The starting design was a 93-residue helical minibinder that lay against a SKP1-like protein from flowering plants (Mesangiospermae), with its second and third helices forming the interface.

Target sequence: MASKKLILKSSDGDEFEIEESIAIQSGTIKNMIEDDYTLIPLPNVNTQKLILIIEYMKKHAEKTNSNEEDIKKFDKEFLKDKSYQNMFELLVAANYLHISDLMNLLYQTIANKIKNKSVNAVRQIFGIVNDYTPEEEERVREEHKWAHEGEEIDESLD

Starting design: MKMVRKELKKIKKWLQKRLAELRSSGKPSPELDKLILTSLILVGVIFAFVKNVEELEKKEQTEENVKEIIAAEIEIVRLMIGLRQKIKQIKQF

Predicted structure:
Amino acid sequence: MASKKLILKSSDGDEFEIEESIAIQSGTIKNMIEDDYTLIPLPNVNTQKLILIIEYMKKHAEKTNSNEEDIKKFDKEFLKDKSYQNMFELLVAANYLHISDLMNLLYQTIANKIKNKSVNAVRQIFGIVNDYTPEEEERVREEHKWAHEGEEIDESLD
Amino acid sequence: MKMVRKELKKIKKWLQKRLAELRSSGKPSPELDKLILTSLILVGVIFAFVKNVEELEKKEQTEENVKEIIAAEIEIVRLMIGLRQKIKQIKQF
Repeated sequence: MASKKLILKSSDGDEFEIEESIAIQSGTIKNMIEDDYTLIPLPNVNTQKLILIIEYMKKHAEKTNSNEEDIKKFDKEFLKDKSYQNMFELLVAANYLHISDLMNLLYQTIANKIKNKSVNAVRQIFGIVNDYTPEEEERVREEHKWAHEGEEIDESLD
Repeated sequence: MKMVRKELKKIKKWLQKRLAELRSSGKPSPELDKLILTSLILVGVIFAFVKNVEELEKKEQTEENVKEIIAAEIEIVRLMIGLRQKIKQIKQF
């Protein structure tokens, strides 16, 4: 066989054909290939997320030393308009599939988006209940303001 | 950064164990499940800041790089406090 193909079955029952060489980016799928599975049920990944993950894996399988900027551009556009909730859901799927590069991309994207946000905005994004004392809150605010001097504090949840 | 990584690994293990127990219990709680998952995501984001600090520490220590390290360290403190608050919430279930 010139190339080996697999069938990935989402939690919704939809099936997707993918080359083995692409799908091994997932540690979970790689382990199933090693156990001689060719139809791989993914009970924790719905169709919407699986389509996105296959798109990611296909693009990253093209990665060479000569197309790093193309891959970076893809990654940026891939996540550009996704909400925090969308990214959280994709992280859950990527973690289940053990796709380390996708998890790291998502964590870094979230980190970059929150680094200049207000304490209150970050609390809302992660659902954090505030039980700081007034002194703790003031100390954190003062240090955050200093570290981001010259930057505007972002109050949005975007 | 070694202390933060050690604490994060301990917290991650605890969260993963709690999630597995919840999902195997036969008593679903979507609220607790989401709280644990969001907390695990927060752990991953904090690790990203820790990694960024570690990579910057390998570079030439220009004024800009030093400022970036300090900003990231402040975000780590802020997020660790938030993570501990989420753990407190999980324990109240």

Helix 2 presented a mostly hydrophobic face. Its Ile41 met target Phe88 and Leu91, Thr38 and Leu42 met target Phe126, and Val45, Ala48, Phe49 and Asn52 followed the target helix from Tyr107 to Lys115. Helix 3 made more polar contacts: its Arg78 hydrogen-bonded to target Lys117 and His144, while Gln85 and Lys88 engaged Asp131 in a target loop.

All structures and binding effects described here were computed, not measured. Each design was built from, and compared with, the best one so far, called the parent sequence.

## Design 1: I81A

Computed binding fell sharply with I81A. Isoleucine at this helix 3 position rested against target Tyr132, and alanine still reached the ring, although binder Glu75 lost its hydrogen bond to target His148. The smaller side chain probably buried less hydrophobic surface.

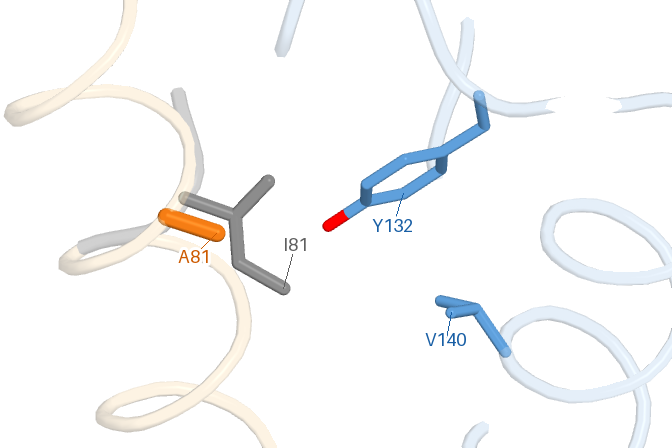
I81A beside target Tyr132 and Val140, with the old side chain gray, the new one orange and target residues blue. Throughout, dashed lines are the polar contacts of just the one model drawn; a bond that most other predictions lack is treated as absent in the text.

## Design 2: L42F

L42F made the modelled interaction much weaker. Phenylalanine kept leucine's contact from helix 2 to target Phe126 and also reached Ile128, but neighbouring binder Thr38 came away from Phe126, and helix 3 lost contacts with target Val122 and His148. The ring may have crowded a site that leucine already filled.

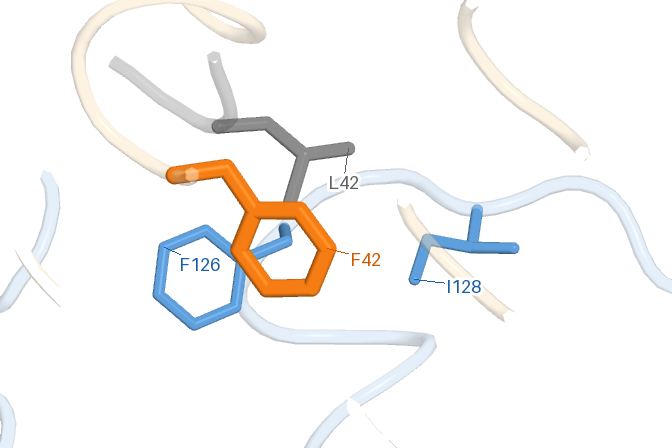
L42F with target Phe126 and Ile128.

## Design 3: R78S

With R78S, computed binding went down. Arginine had extended from helix 3 across target Val122 and Val140, hydrogen-bonding to His144 and the Lys117 backbone. Serine touched only target Val119 and was presumably too short to bridge these separate parts of the target.

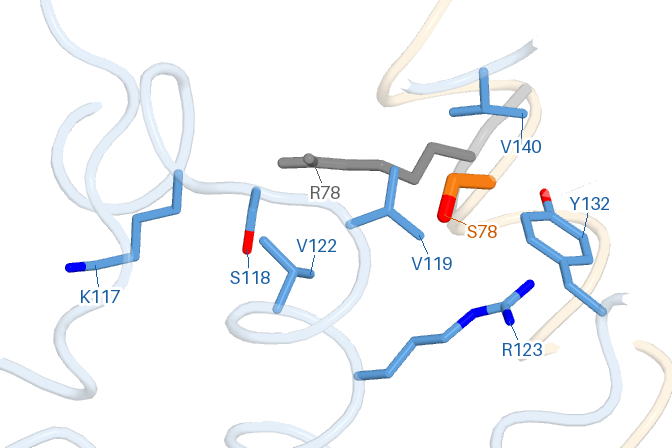
R78S among target residues including Lys117, Val119, Val122 and Val140.

## Design 4: L42W

L42W caused a large drop in computed binding. Leucine had lain against target Phe126, but the mutant could not be placed reliably, so its contacts were unknown. Together with L42F, the result suggested that this position had little room for an aromatic ring.

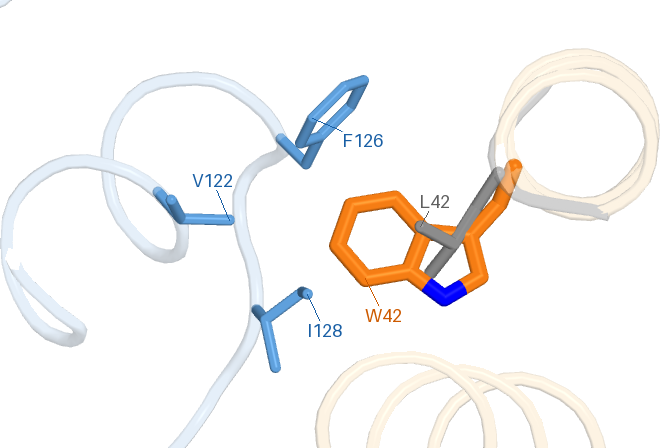
L42W with target Val122, Phe126 and Ile128.

## Design 5: G44S

G44S left computed binding about the same. Glycine in helix 2 had only grazed target Tyr107, whereas serine lay against it and formed a hydrogen bond. The binder also shifted, gaining target contacts through its Lys34 and Leu37 while losing others through Ile41, Val45 and Ala48. These changes may have cancelled out.

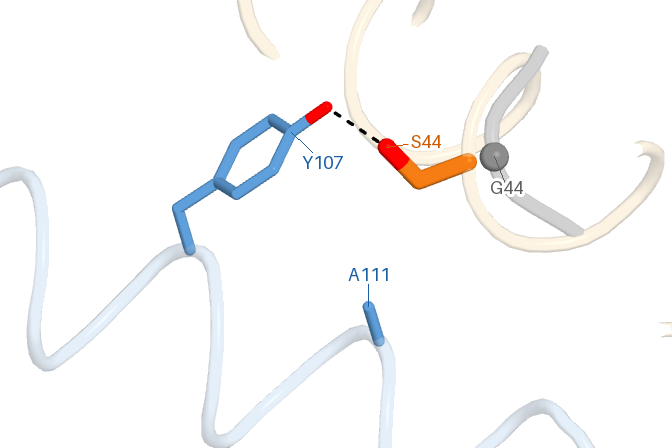
G44S near target Tyr107 and Ala111, with the old binder laid onto the new pose.

## Design 6: G44M+I74K+G82I

The modelled interaction was essentially unchanged by G44M+I74K+G82I. Binder Met44 settled against target Tyr107, and Ile82 on helix 3 reached target Val119, Val122, Arg123 and Ile128, where both glycines had made only marginal contact. Binder Lys74 kept isoleucine's contact with target Trp146, exchanged Glu143 for Ala147 and hydrogen-bonded to the Glu149 backbone. Losses elsewhere, including binder Ile70 against target Trp146, may have offset these additions.

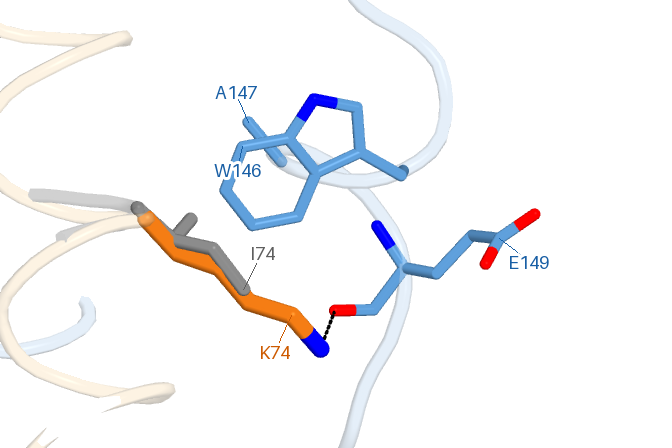
I74K near target Trp146, Ala147 and Glu149, with the old binder laid onto the new pose.

## Design 7: Q85E

Q85E greatly weakened the modelled interaction. Glutamine on helix 3 had nestled against target Ile128, Asp131 and Tyr132, forming a hydrogen bond with Asp131. Glutamate has nearly the same shape but lacks the amide donor, and it placed a negative charge beside that aspartate. Repulsion and the lost bond were the likely causes.

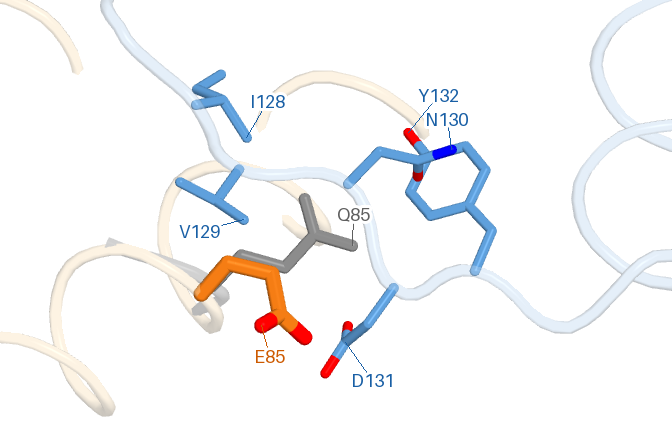
Q85E beside the target segment from Ile128 to Tyr132.

## Design 8: F49W

Computed binding went far down with F49W. Phenylalanine on helix 2 had fitted against target Ala111, Ile114 and Lys115, and tryptophan kept only Ala111 and Lys115. Its larger ring system perhaps could not sit deeply enough to reach Ile114. The starting design remained the parent sequence.

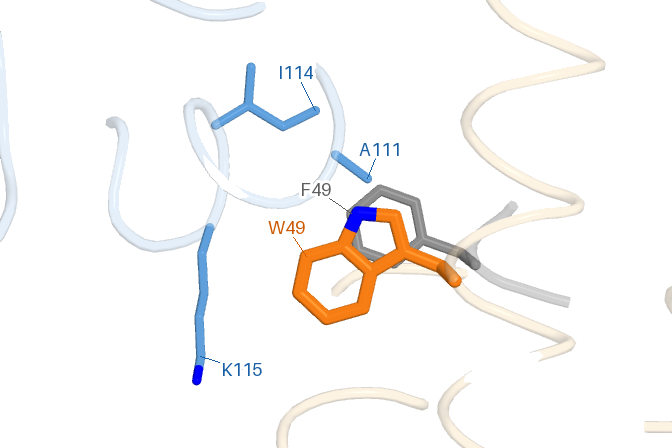
F49W with target Ala111, Ile114 and Lys115.

## Design 9: K88R

K88R strengthened the modelled interaction. Both lysine and arginine formed a salt bridge from helix 3 to target Asp131, but arginine's flat guanidinium group may have paired better with the carboxylate. Binder Thr38 lost contact with target Phe126, and binder Arg78 with target Val122 and His144. The same losses had accompanied Q85E, so they alone were unlikely to explain that design's decline. K88R was carried forward.

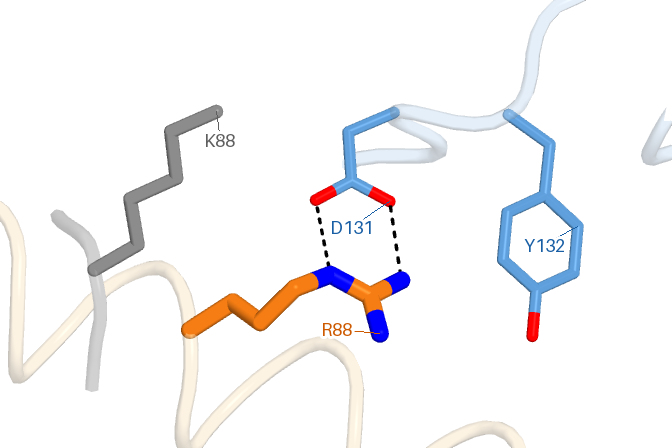
K88R with target Asp131 and Tyr132.

## Design 10: K86L

Computed binding went up when K86L was added. Lysine on helix 3 had touched target Ile128 and hydrogen-bonded to the Phe126 backbone. Leucine kept only the Ile128 contact, which a nonpolar side chain plausibly suited better. Other contacts rearranged: binder Thr38 regained target Phe126, binder Ile81 moved from target Tyr132 to Val119, and binder Arg78 lost its bond to target Lys117. The parent sequence now carried K86L+K88R.

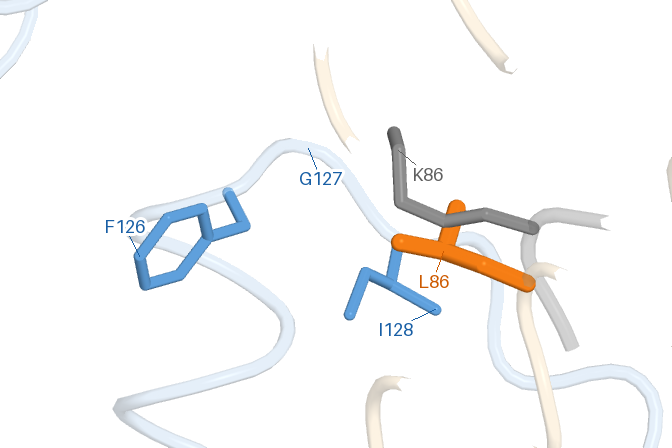
K86L with target Phe126, Gly127 and Ile128.

## Design 11: R84S

R84S made no appreciable difference to computed binding. Arginine had merely brushed target His144, and serine found no lasting partner, suggesting that this helix 3 position contributed little to the interface.

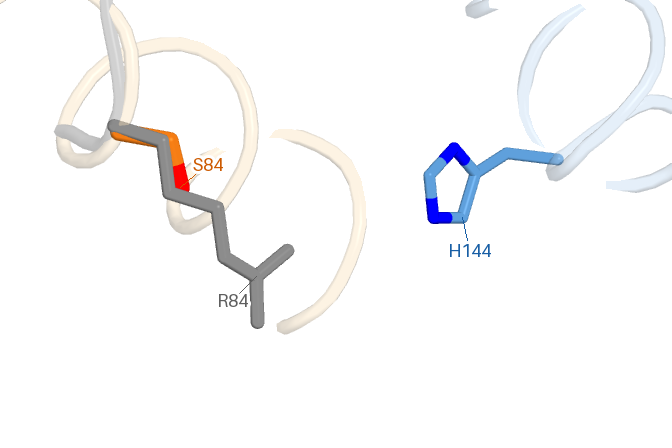
R84S with target His144.

## Design 12: I41Y

The modelled interaction became far weaker with I41Y. Isoleucine on helix 2 had sat against target Phe88 and Leu91, whereas tyrosine met Leu91 and Val92 and left Phe88. This hydrophobic patch appeared to suit a compact, branched side chain better than a long ring with a polar tip.

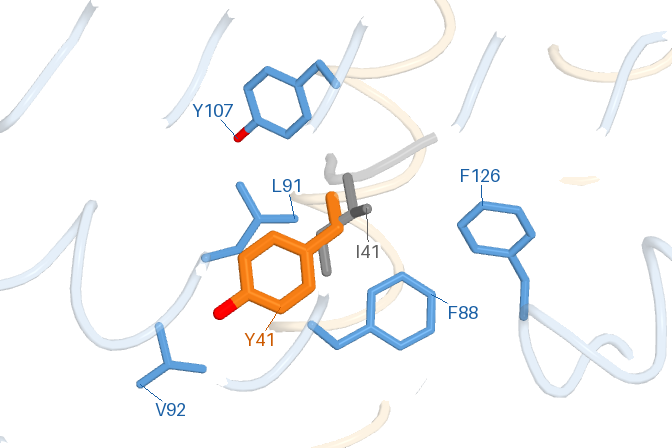
I41Y among target Phe88, Leu91, Val92, Tyr107 and Phe126.

## Design 13: I41R+G44S+I81Y

I41R+G44S+I81Y lowered computed binding steeply. No dependable arrangement of the complex emerged. In the parent sequence, Ile41 had contacted target Phe88 and Leu91, Gly44 had skimmed target Tyr107, and Ile81 had contacted target Val119, Val140 and His144. Since G44S alone had been neutral earlier, charge at position 41 or bulk at 81 seemed the likelier cause, but the two could not be separated.

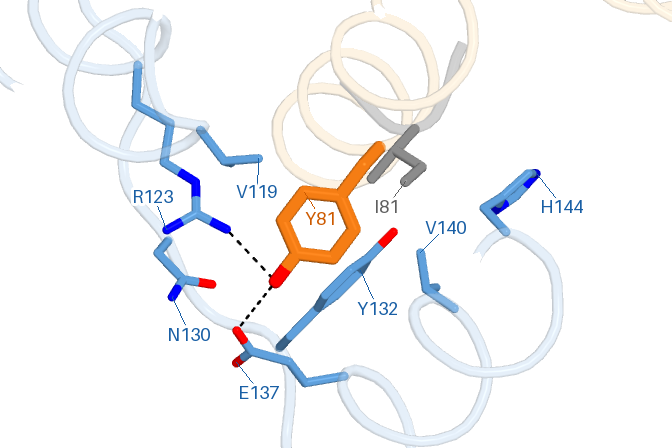
I81Y among target residues including Val119, Tyr132, Val140 and His144.

## Design 14: I74K+E75A+L79N

With I74K+E75A+L79N, all on helix 3, the modelled interaction grew stronger. Binder Lys74 retained isoleucine's contacts with target Trp146 and Ala147, adding a hydrogen bond to the Glu149 backbone and a salt bridge to Glu152. Binder Ala75 stayed against target Lys115 without glutamate's bond to the Asn116 backbone, and binder Asn79 touched target Val122 as leucine had. Nearby, binder Arg78 gained a bond to the target Lys115 backbone.

Lysine's long nonpolar stem and charged tip plausibly suited this aromatic and acidic patch. However, I74K had also appeared in the neutral design 6, without the salt bridge, and no single mutation could be credited. All three entered the parent sequence.

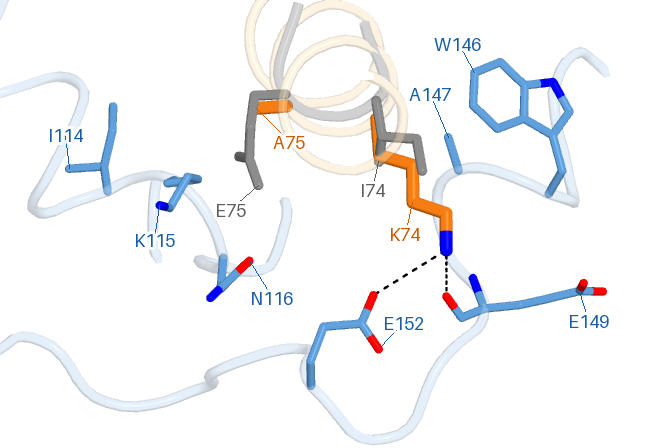
I74K and E75A with target residues including Lys115, Asn116, Trp146, Glu149 and Glu152.

## Design 15: A48V

Computed binding held steady with A48V. Valine preserved alanine's contacts from helix 2 to target Tyr107 and Gln108 and added Ala111, while binder Asn52 lost its hydrogen bond to target Gln108. The exchange may have been roughly even, and alanine was retained.

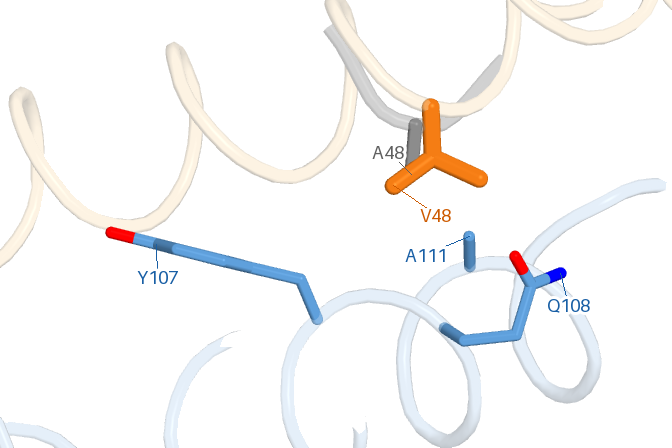
A48V with target Tyr107, Gln108 and Ala111.

## Design 16: A20K

A20K had no clear effect on the modelled interaction. Neither alanine nor lysine made persistent contact with the target, consistent with helix 1 lying outside the interface.

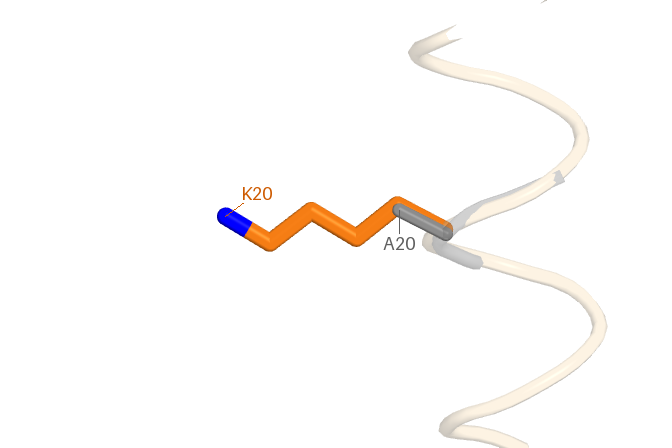
A20K, with no target residue close enough to be drawn.

## Design 17: A75W

A75W reduced computed binding. Alanine on helix 3 had touched only target Lys115, while tryptophan also lay against Ile114 and hydrogen-bonded to its backbone. However, binder Val45 lost target Ile114, binder Val77 lost target Trp146, and binder Arg78 lost its bond to the target Lys115 backbone. The bulky ring seemed to gain contacts at its neighbours' expense.

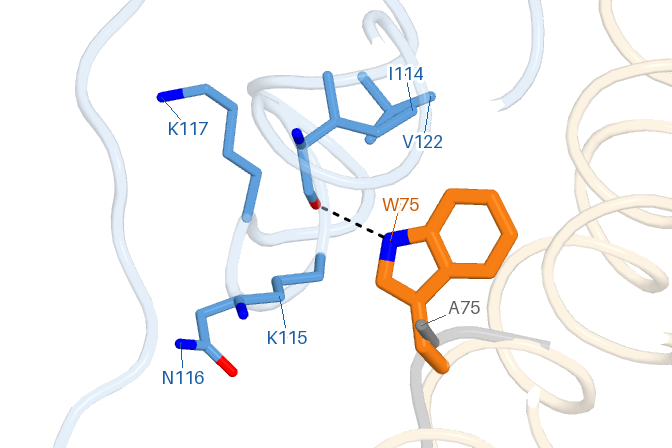
A75W with target Ile114, Lys115, Asn116, Lys117 and Val122.

## Design 18: A71D

After A71D, the modelled interaction was about as strong as before. Alanine on helix 3 had sat at the fringe of target Lys115 and Asn116, and aspartate came close to the similarly charged target Glu152. Unlike Q85E, this mutation removed no hydrogen bond, and its peripheral location may have let solvent screen the repulsion.

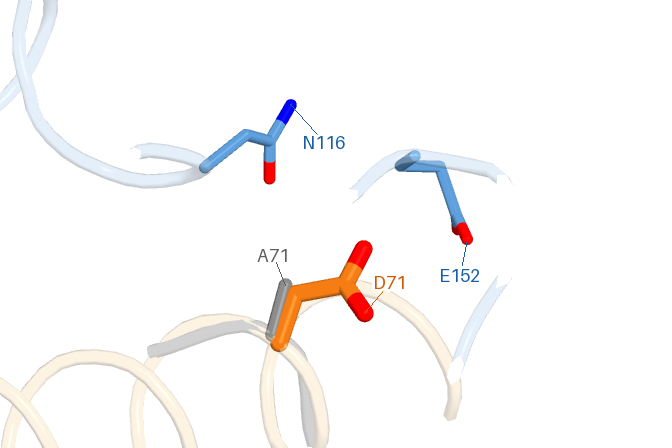
A71D with target Asn116 and Glu152.

## Final sequence and interface preferences

Design 14 ranked best overall. It carried I74K+E75A+L79N+K86L+K88R, and its computed binding was far stronger than that of the starting design.

Final sequence: MKMVRKELKKIKKWLQKRLAELRSSGKPSPELDKLILTSLILVGVIFAFVKNVEELEKKEQTEENVKEIIAAEKAIVRNMIGLRQLIRQIKQF

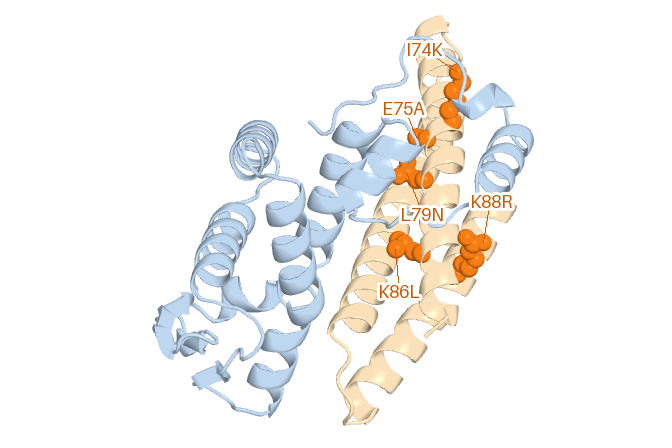
The whole final complex, with the target pale blue, the binder pale orange and side chains that differ from the start as orange spheres.

On binder helix 2, the predictions favored closely fitting hydrophobic side chains: Ile41 against target Phe88 and Leu91, Leu42 against target Phe126, and Phe49 against target Ala111, Ile114 and Lys115.

On helix 3, they favored hydrogen-bond donors and positive charge facing target Asp131, supplied by Gln85 and Arg88, with the latter also reaching target Glu136 in the final model. They also favored the long Arg78 for bonding to the target backbone, and the aliphatic Ile81 and Leu86 for covering target Val119, Val140 and Ile128. Binder Lys74, paired with target Glu152, was favored only as a group with Ala75 and Asn79.

Mutations at binder positions 20, 44, 48, 71 and 84 offered no predicted gain, even where they added contacts. The predictions argued against larger aromatic rings at 41, 42, 49 and 75, short side chains at 78 and 81, and negative charge at 85.